Biochemist: The target is riboflavin kinase from Dikarya: MTSRPSVVGPDAGPEAPYPLHMEGKVISGFGRGSKELGIPTANLPVDEAMTPWISDMASGVYFGYASLALPSEHPDAPSSASSNAAPQSGTEDALLSAEAPANPPFHIFPMVMSIGYNPFYKNEVRSAEVHVLHKFTADFYDVPMRLLILGFIREEKDYKSLEALIEDINFDCEVAKNSLAREAWAPEKGRVISGKDVGGHLDAQWLVRDA

The starting nanobody is: AVQLQASGGGFVQPGGSLRLSCAASGFTVSDYDMGWFRQAPGKEREFVSAISEGSGSTYYADSVKGRFTISRDNSKNTVYLQMNSLRAEDTATYYCARMVGFNSVPYGSLARVAVWGQGTQVTVSS

Here is the predicted structure of the unmutated complex.
């Protein structure tokens, strides 16, 4: 009776105001204070001019997809898939001038996200904390990240202990995974999620768009 | 092993000052949010102050603002609480804490504490 649902949102797909878009650069993909959570956590700088909707959102836990432009040397980057984008022209002039950074592809992962206030700026500055639902084998730094926010799981609440908090976060992650597994919530055919093609109807172009 | 060793408590008259120290081992203090909490007899443990990972931004409970200052010395892996203008109501056992940076938990919550230090007693009495 008091247990939370294991799936949220309509089966037909996200409804207004979703999807919501947010992006930024992750300084480090593993926050040291998040080891107790058992998954990587990234704080995004909140630019309220670029994300004006965030000031109106309830504090709580949201879900959707994150995309990361992992460097090609990162072990979780699908380097074999990206090799088809290598220039094959044989034009040495392009190669000699191409000391500019390559355009790494964005890789899509499920995520949960908390929206709240930065505790050091007491109710003045919104903050976003992203839990990417993928076990990365290496840290990543200074990586562009995009968020496609699709739904709301629960409101912010207080807890008697860190252990109680962790238990609820683990359930939030399960709710997100269950909810995103539905056809209308999975990206369109041809997109790869955590290395797998799941085939759905969700428009995920924004996550992988050219900058 | 992760340990937090709080010290510097004592007996002081109202209006006096004390400086508490929290020496950390097993981790680097600047990598975590660190805080001070206190517990008076018969009361629940309450938030006093915090200092953020990295930047060292500081935050204070309303009851101690302007009187207490939290600081950090990274070379000594130590967090400090300078307590000035002490009052009888500041009498408590003070605890250093390593905290999680999780924004969906209300500010000052005990659920943000991952590691507690041992307490040091502060007694303010005439």
């Amino acid at each position: 009776m008091t247990s939370r649902p294991s799936v949220v949102g309509p089966d037909a797909g996200p409804e207004a105001p979703y999807p919501l878009h947010m992006e930024g650069k992750v300084i480090s993909g593993f926050g040291r204070g998040s080891k107790e959570l058992g998954i990587p956590t990234a704080n995004l700088p909140v630019d309220e001019a670029m994300t004006p909707w965030i000031s109106d959102m309830a504090s709580g836990v949201y879900f959707g997809y994150a995309s990361l432009a992992l460097p090609s040397e990162h072990p979780d980057a699908p380097s074999s898939a990206s090799s088809n984008a290598a220039p094959q022209s044989g034009t040495e002039d392009a190669l000699l001038s191409a000391e500019a950074p390559a355009n790494p592809p964005f890789h899509i992962f499920p995520m949960v996200m908390s929206i709240g206030y930065n505790p050091f700026y007491k109710n003045e500055v919104r903050s976003a904390e992203v839990h990417v639902l993928h076990k990365f084998t290496a840290d990543f730094y200074d990586v562009p990240m995009r968020l496609l926010i699709l739904g709301f799981i629960r409101e912010e609440k207080d807890y008697k202990s860190l252990e109680a908090l962790i238990e609820d976060i683990n359930f939030d992650c399960e709710v997100a995974k269950n909810s995103l597994a539905r056809e209308a919530w999975a990206p369109e055919k041809g997109r790869v999620i955590s290395g797998k093609d799941v085939g759905g109807h969700l428009d995920a172009q924004w996550l992988v768009r050219d900058a | 092993a992760v340990q937090l060793q709080a010290s510097g408590g004592g007996f002081v008259q109202p209006g006096g000052s004390l400086r508490l120290s929290c020496a950390a081992s097993g981790f680097t203090v600047s990598d975590y949010d660190m805080g001070w909490f206190r517990q008076a007899p018969g009361k629940e443990r309450e938030f006093v102050s915090a200092i953020s990972e990295g930047s060292g931004s500081t935050y204070y409970a309303d009851s101690v603002k302007g009187r207490f200052t939290i600081s950090r010395d990274n070379s000594k892996n130590t967090v400090y609480l300078q307590m000035n203008s002490l009052r009888a109501e500041d009498t408590a056992t003070y605890y250093c804490a390593r905290m999680v940076g999780f924004n969906s938990v209300p500010y000052g919550s005990l659920a943000r504490v991952a590691v507690w230090g041992q307490g040091t007693q502060v007694t303010v009495s005439s």

Structural biologist: Every structure and outcome here is a computational prediction, with no assay behind it.

Biochemist: Numbering each chain sequentially, would A111N in the binder's CDR3 disrupt binding?

Structural biologist: Yes, predicted binding is severely disrupted. A111 rests against target Y159 and S161, and with asparagine the binder has no reliable placement. That spot may be too tight for a larger, polar side chain.

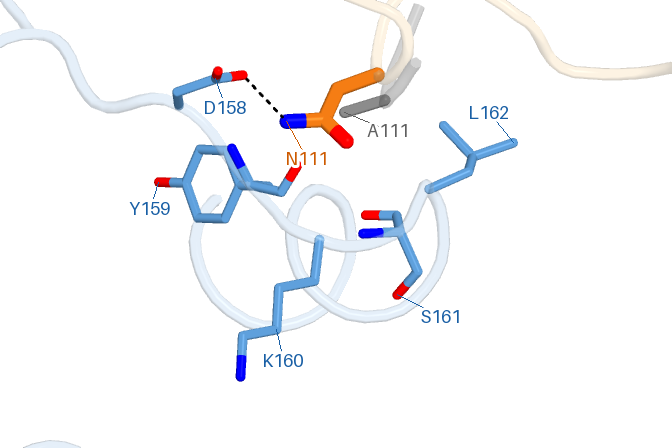
A111N near target Y159 and S161, with the old side chain gray, the new one orange and target residues blue. Only one of the repeated predictions is pictured each time, with dashes for its possible hydrogen bonds; some don't hold up in repeat predictions, and the text doesn't count them.

Biochemist: Does the CDR3 variant with F102W and R112Y retain less affinity than the parent sequence?

Structural biologist: Yes, it is predicted to retain far less. F102 sits among target L37, L165 and I169, while R112 has no lasting contact. The variant cannot be placed confidently. Tryptophan may overfill that hydrophobic patch, but this step doesn't separate the mutations.

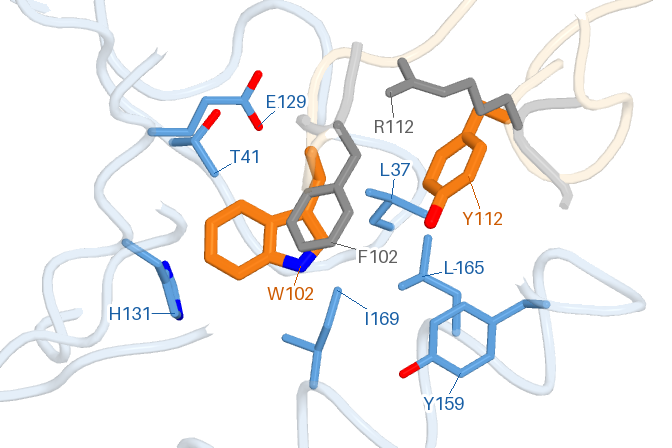
F102W and R112Y, with target L37, Y159, L165 and I169.

Biochemist: Is V113L, also in CDR3, tolerated without loss of affinity?

Structural biologist: No, predicted affinity falls. V113 only grazes target L162, and the leucine variant's position is uncertain, so the contacts don't explain the loss.

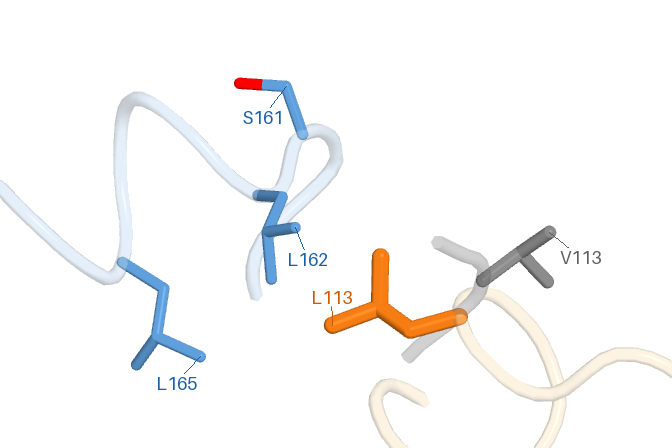
V113L beside target S161, L162 and L165.

Biochemist: How would V100A in CDR3 change engagement with the target?

Structural biologist: It leaves modelled engagement about unchanged. Valine brushes target G33, E36 and L162, and alanine brushes L37. Binder F102 and Y107 gain packing while N103 loses hydrogen bonds to target S114 and S127, perhaps an even trade. The starting design remains the parent sequence.

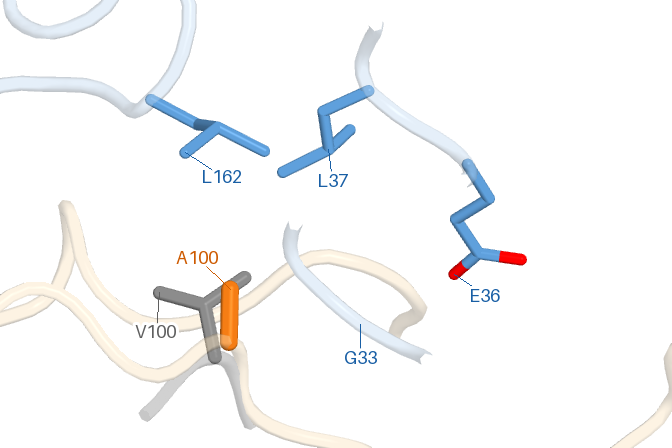
V100A near target G33, E36, L37 and L162.

Biochemist: Are I51L and Y59F in CDR2, with N103R and R112P in CDR3, likely to harm binding?

Structural biologist: Yes, they are predicted to be very harmful, and no dependable complex emerges. In the parent sequence, Y59 lies on target F120 and K122, I51 skims F120, and N103 hydrogen-bonds to target S114 and S127. Arginine might crowd that site, or proline might distort the loop, but no single mutation can be blamed.

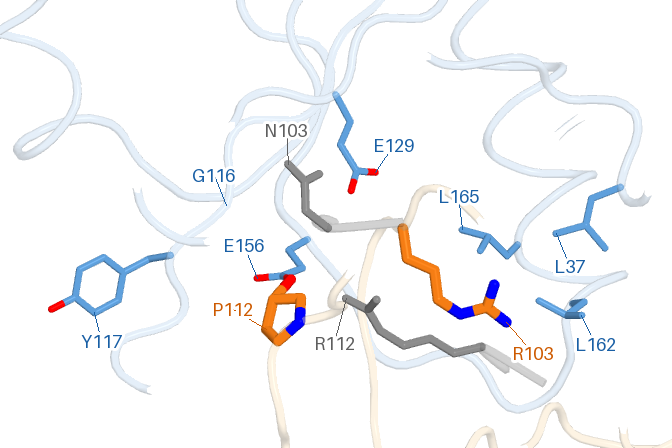
N103R and R112P, with target Y117, E129, E156 and L162.

Biochemist: Would Y59L alone disrupt binding?

Structural biologist: No, it enhances predicted binding and enters the parent sequence. Tyrosine touches target F120 and K122, whereas leucine meets P119 and F120, a nonpolar surface that plausibly suits it. Binder Y107 also reaches F120 and F102 reaches target S34, though N103 loses some contact with target S114 and S127.

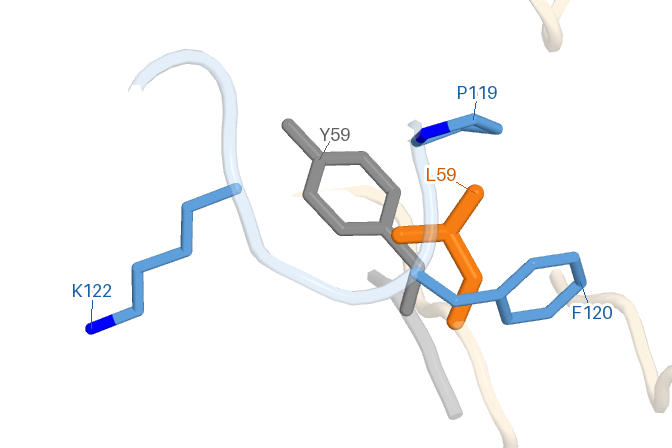
Y59L beside target P119, F120 and K122.

Biochemist: Does the CDR3 variant S104G retain less affinity than this new parent sequence?

Structural biologist: Yes, its computed affinity is much lower. Serine lightly touches target S114, E156, K157 and L165. Glycine gains a backbone hydrogen bond with K157, while binder F102 loses target S34. Those changes don't readily explain so large a drop.

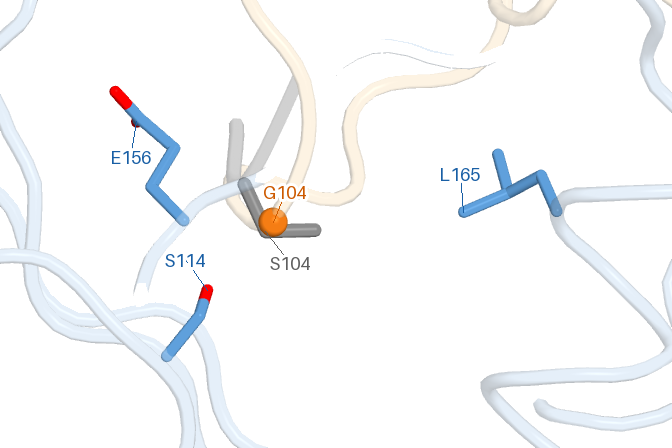
S104G near target S114, E156 and L165.

Biochemist: Is S104G tolerated alongside the reversion L59Y and the CDR3 mutations F102L and L110A?

Structural biologist: Yes, and predicted affinity even improves, so all four carry forward. The G104 backbone now hydrogen-bonds to target R154 as well as K157. L102 keeps target S34, I39, L165 and I169 but gives up L37 and T41. Y59 holds target P119 and F120, and position 110 has no steady contact either way. Binder N103 shifts from target S127 and E129 toward M113 and S114. Glycine's value seems to depend on its surroundings, perhaps the smaller residue at 102, though that isn't isolated.

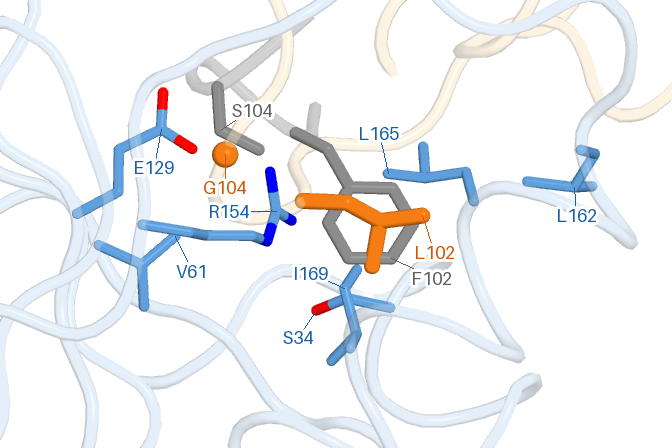
F102L and S104G, with target S34, R154, L165 and I169.

Biochemist: How would G104L with A111V change engagement?

Structural biologist: It greatly weakens predicted engagement, leaving no trustworthy placement. G104 bonds to target R154 and K157 through its backbone, and A111 lies against target Y159. Both mutations add bulk where a close approach may matter, and either could be responsible.

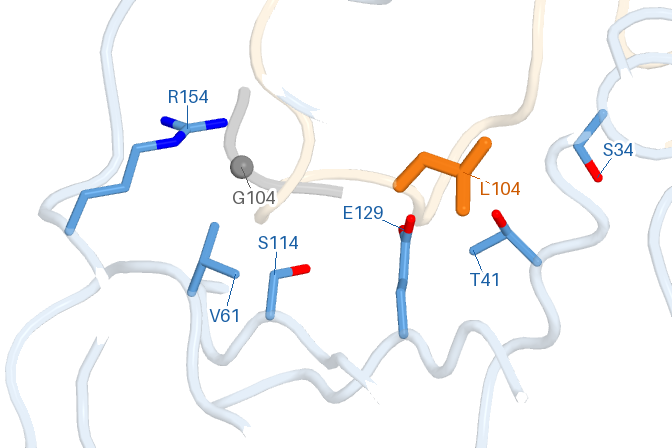
G104L laid onto the earlier design's pose, near target V61, S114 and R154.

Biochemist: Is N103L with G108Q, both in CDR3, likely to be harmful?

Structural biologist: No, the pair is expected to be beneficial, and it joins the parent sequence. Asparagine contacts target M113 and hydrogen-bonds to S114. Leucine gives up that bond but nestles against V112, M113, S114, E129 and I169, and binder Y107 gains target F120. Position 108 has no stable contact before or after. Broader nonpolar packing at 103 is the plausible explanation, although the mutations come together.

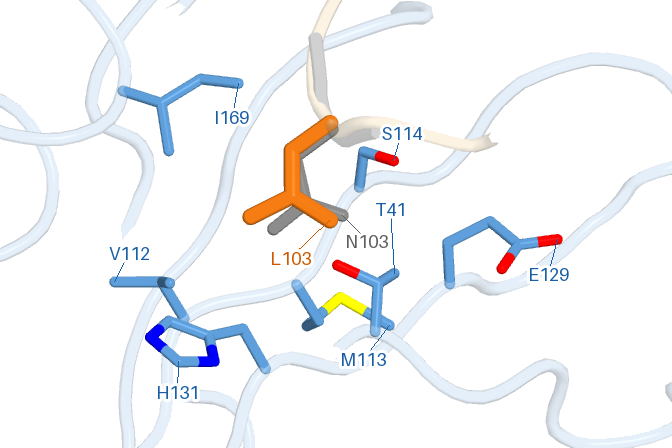
N103L among target V112, M113, S114, E129 and I169.

Biochemist: Would S52R in CDR2, together with G104F, disrupt binding?

Structural biologist: Yes, modelled binding is badly disrupted. Arginine loses the serine's contact with target F120. F104 packs into a patch including target V61, V112 and I169, but the backbone bonds to R154 and K157 disappear. Binder L102 also loses target L165 and I169, and L103 loses V112, so the ring may be displacing its neighbours.

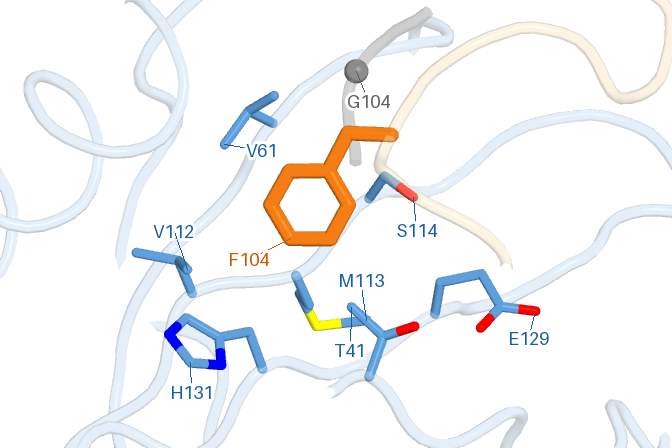
G104F among target V61, V112, S114 and E129.

Biochemist: Does the CDR1 variant S30D retain less affinity than the parent sequence?

Structural biologist: No, it is predicted to retain about the same. Neither side chain contacts the target consistently, so the added charge appears to have no partner. The parent sequence keeps serine.

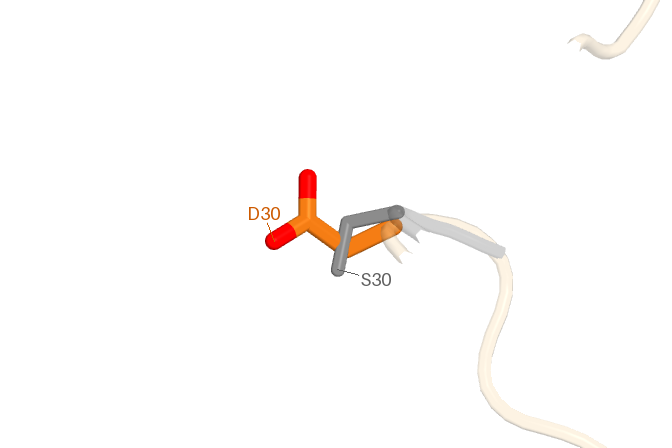
S30D, with no target residue close enough to be drawn.

Biochemist: Are S52G and L102V tolerated without loss of affinity?

Structural biologist: No, computed affinity drops. Glycine drops the contact with target F120, and valine keeps target L165 and I169 but no longer reaches S34. Binder G104 gains a backbone bond to target S114, which apparently doesn't compensate. Either shortened side chain could account for the loss.

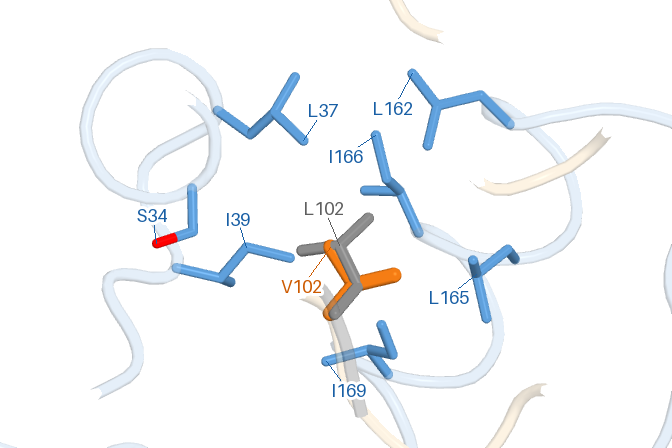
L102V near target S34, L165 and I169.

Biochemist: How would G104N alone change engagement?

Structural biologist: It sharply weakens predicted engagement. Asparagine keeps the backbone bond with target K157 and touches V61 and I169, but loses the bond to R154. Binder L103 moves off target V112, M113 and I169 toward S127 and A128. This suggests that a side chain at 104 competes for the space L103 uses.

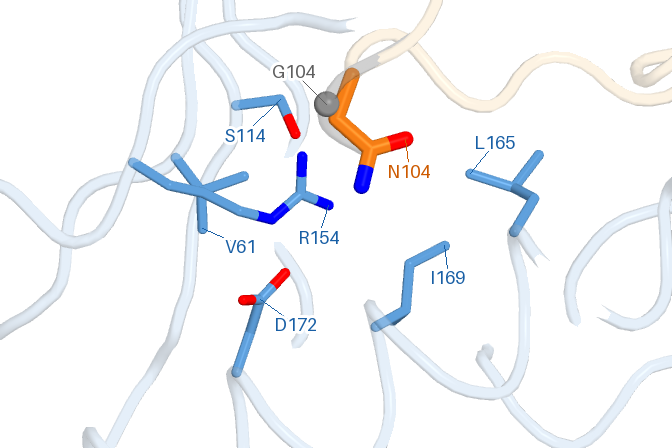
G104N beside target V61, R154 and I169.

Biochemist: Are T58I in CDR2 and V105F in CDR3 likely to be harmful?

Structural biologist: Yes, the predicted harm is large. Position 58 only skims target F120 either way. F105 contacts target Y159 and L165 just as valine does, and binder L103 gains target H131, but G104 loses its backbone bond with target K157. The ring may lever the loop away, though T58I can't be excluded.

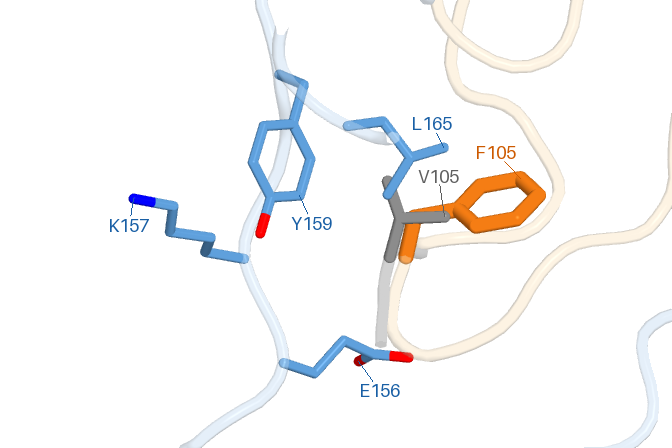
V105F near target K157, Y159 and L165.

Biochemist: Would Y107V in CDR3 disrupt binding?

Structural biologist: No, modelled binding looks undisturbed. Valine keeps target P119 and loses F120. Binder L103 trades target M113, S114 and E129 for V61 and H131, while G104 gains a backbone bond to S114. The aromatic ring seems dispensable, but the parent sequence keeps it.

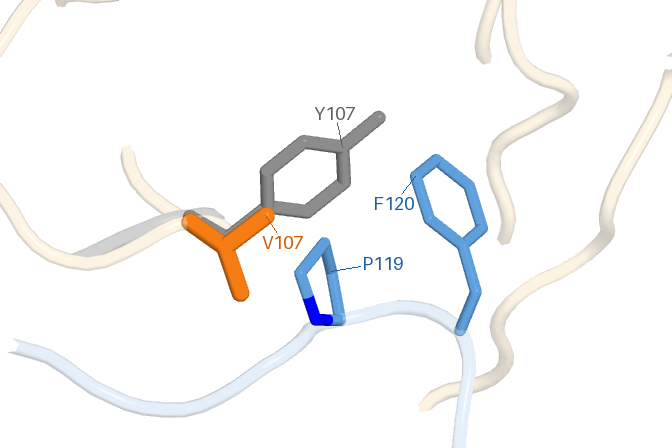
Y107V beside target P119 and F120.

Biochemist: Does a variant with Y32N in CDR1 and L103D, P106H and S109Y in CDR3 retain less affinity?

Structural biologist: Yes, far less is predicted, with no convincing arrangement of the complex. In the parent sequence, Y32 and S109 hydrogen-bond to target E36 and D158 respectively, and P106 lies against target E156 and K157. Aspartate at 103 would put a negative charge beside target E129 in a largely nonpolar site. That looks unfavorable, but any of these mutations may contribute.

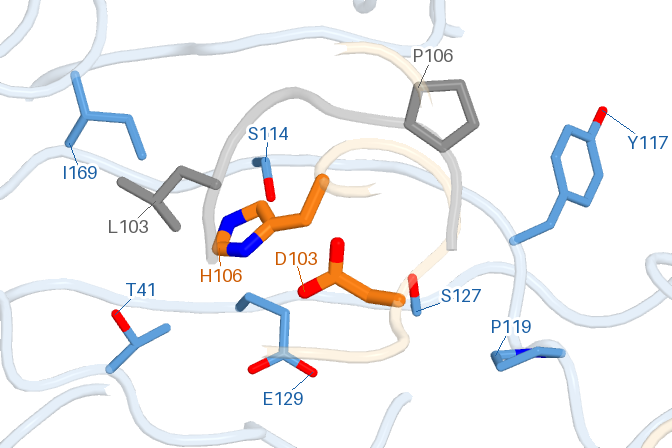
L103D and P106H laid onto the earlier design's pose, with target S114, P119, E129 and I169.

Biochemist: Which design comes out best overall?

Structural biologist: The parent sequence from the N103L and G108Q step. It differs from the start by F102L, N103L, S104G, G108Q and L110A, and is predicted to bind far better, with a confidently modelled interface. Its sequence is: AVQLQASGGGFVQPGGSLRLSCAASGFTVSDYDMGWFRQAPGKEREFVSAISEGSGSTYYADSVKGRFTISRDNSKNTVYLQMNSLRAEDTATYYCARMVGLLGVPYQSAARVAVWGQGTQVTVSS

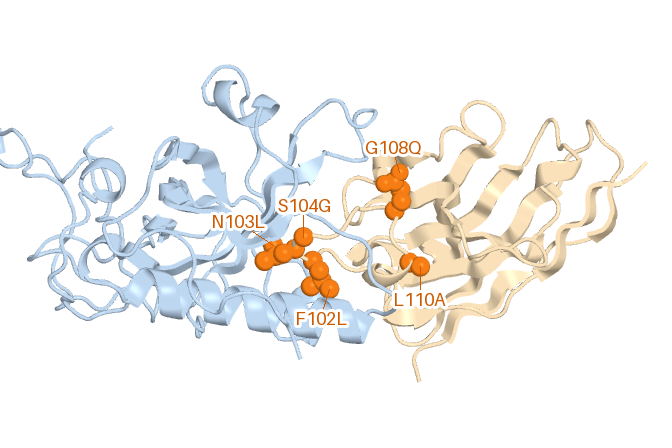
The whole final complex, with the target pale blue, the binder pale orange and side chains that differ from the start as orange spheres.

Biochemist: So what does this target want from a binder?

Structural biologist: The predictions favor a CDR3 with medium-sized aliphatic side chains: L102 against target S34, L165 and I169, L103 against V112 to S114, E129 and I169, and V105 against Y159 and L165. Between them, binder G104 offers backbone bonds to target R154 and K157. That glycine is favored in the final loop, although introducing it alone is strongly unfavorable. Small residues seem to suit binder 109 and 111, where serine bonds to target D158 and alanine meets Y159.

Around this core, binder S52, S57, Y59 and Y107 cover the target's P119 and F120 loop, and aliphatic replacements can serve at 59 and 107. Binder D31 and R98 form salt bridges with target R32 and E36 respectively, though neither is varied.

The predictions disfavor replacing G104 once L103 is present, and enlarging binder 111 or 113. Combinations that put larger aromatics at 102 or 105, shorten 102 to valine, add charge at 103 or replace S52 also fare poorly. Added contacts appear to help little when they cost the loop its existing packing and backbone bonds.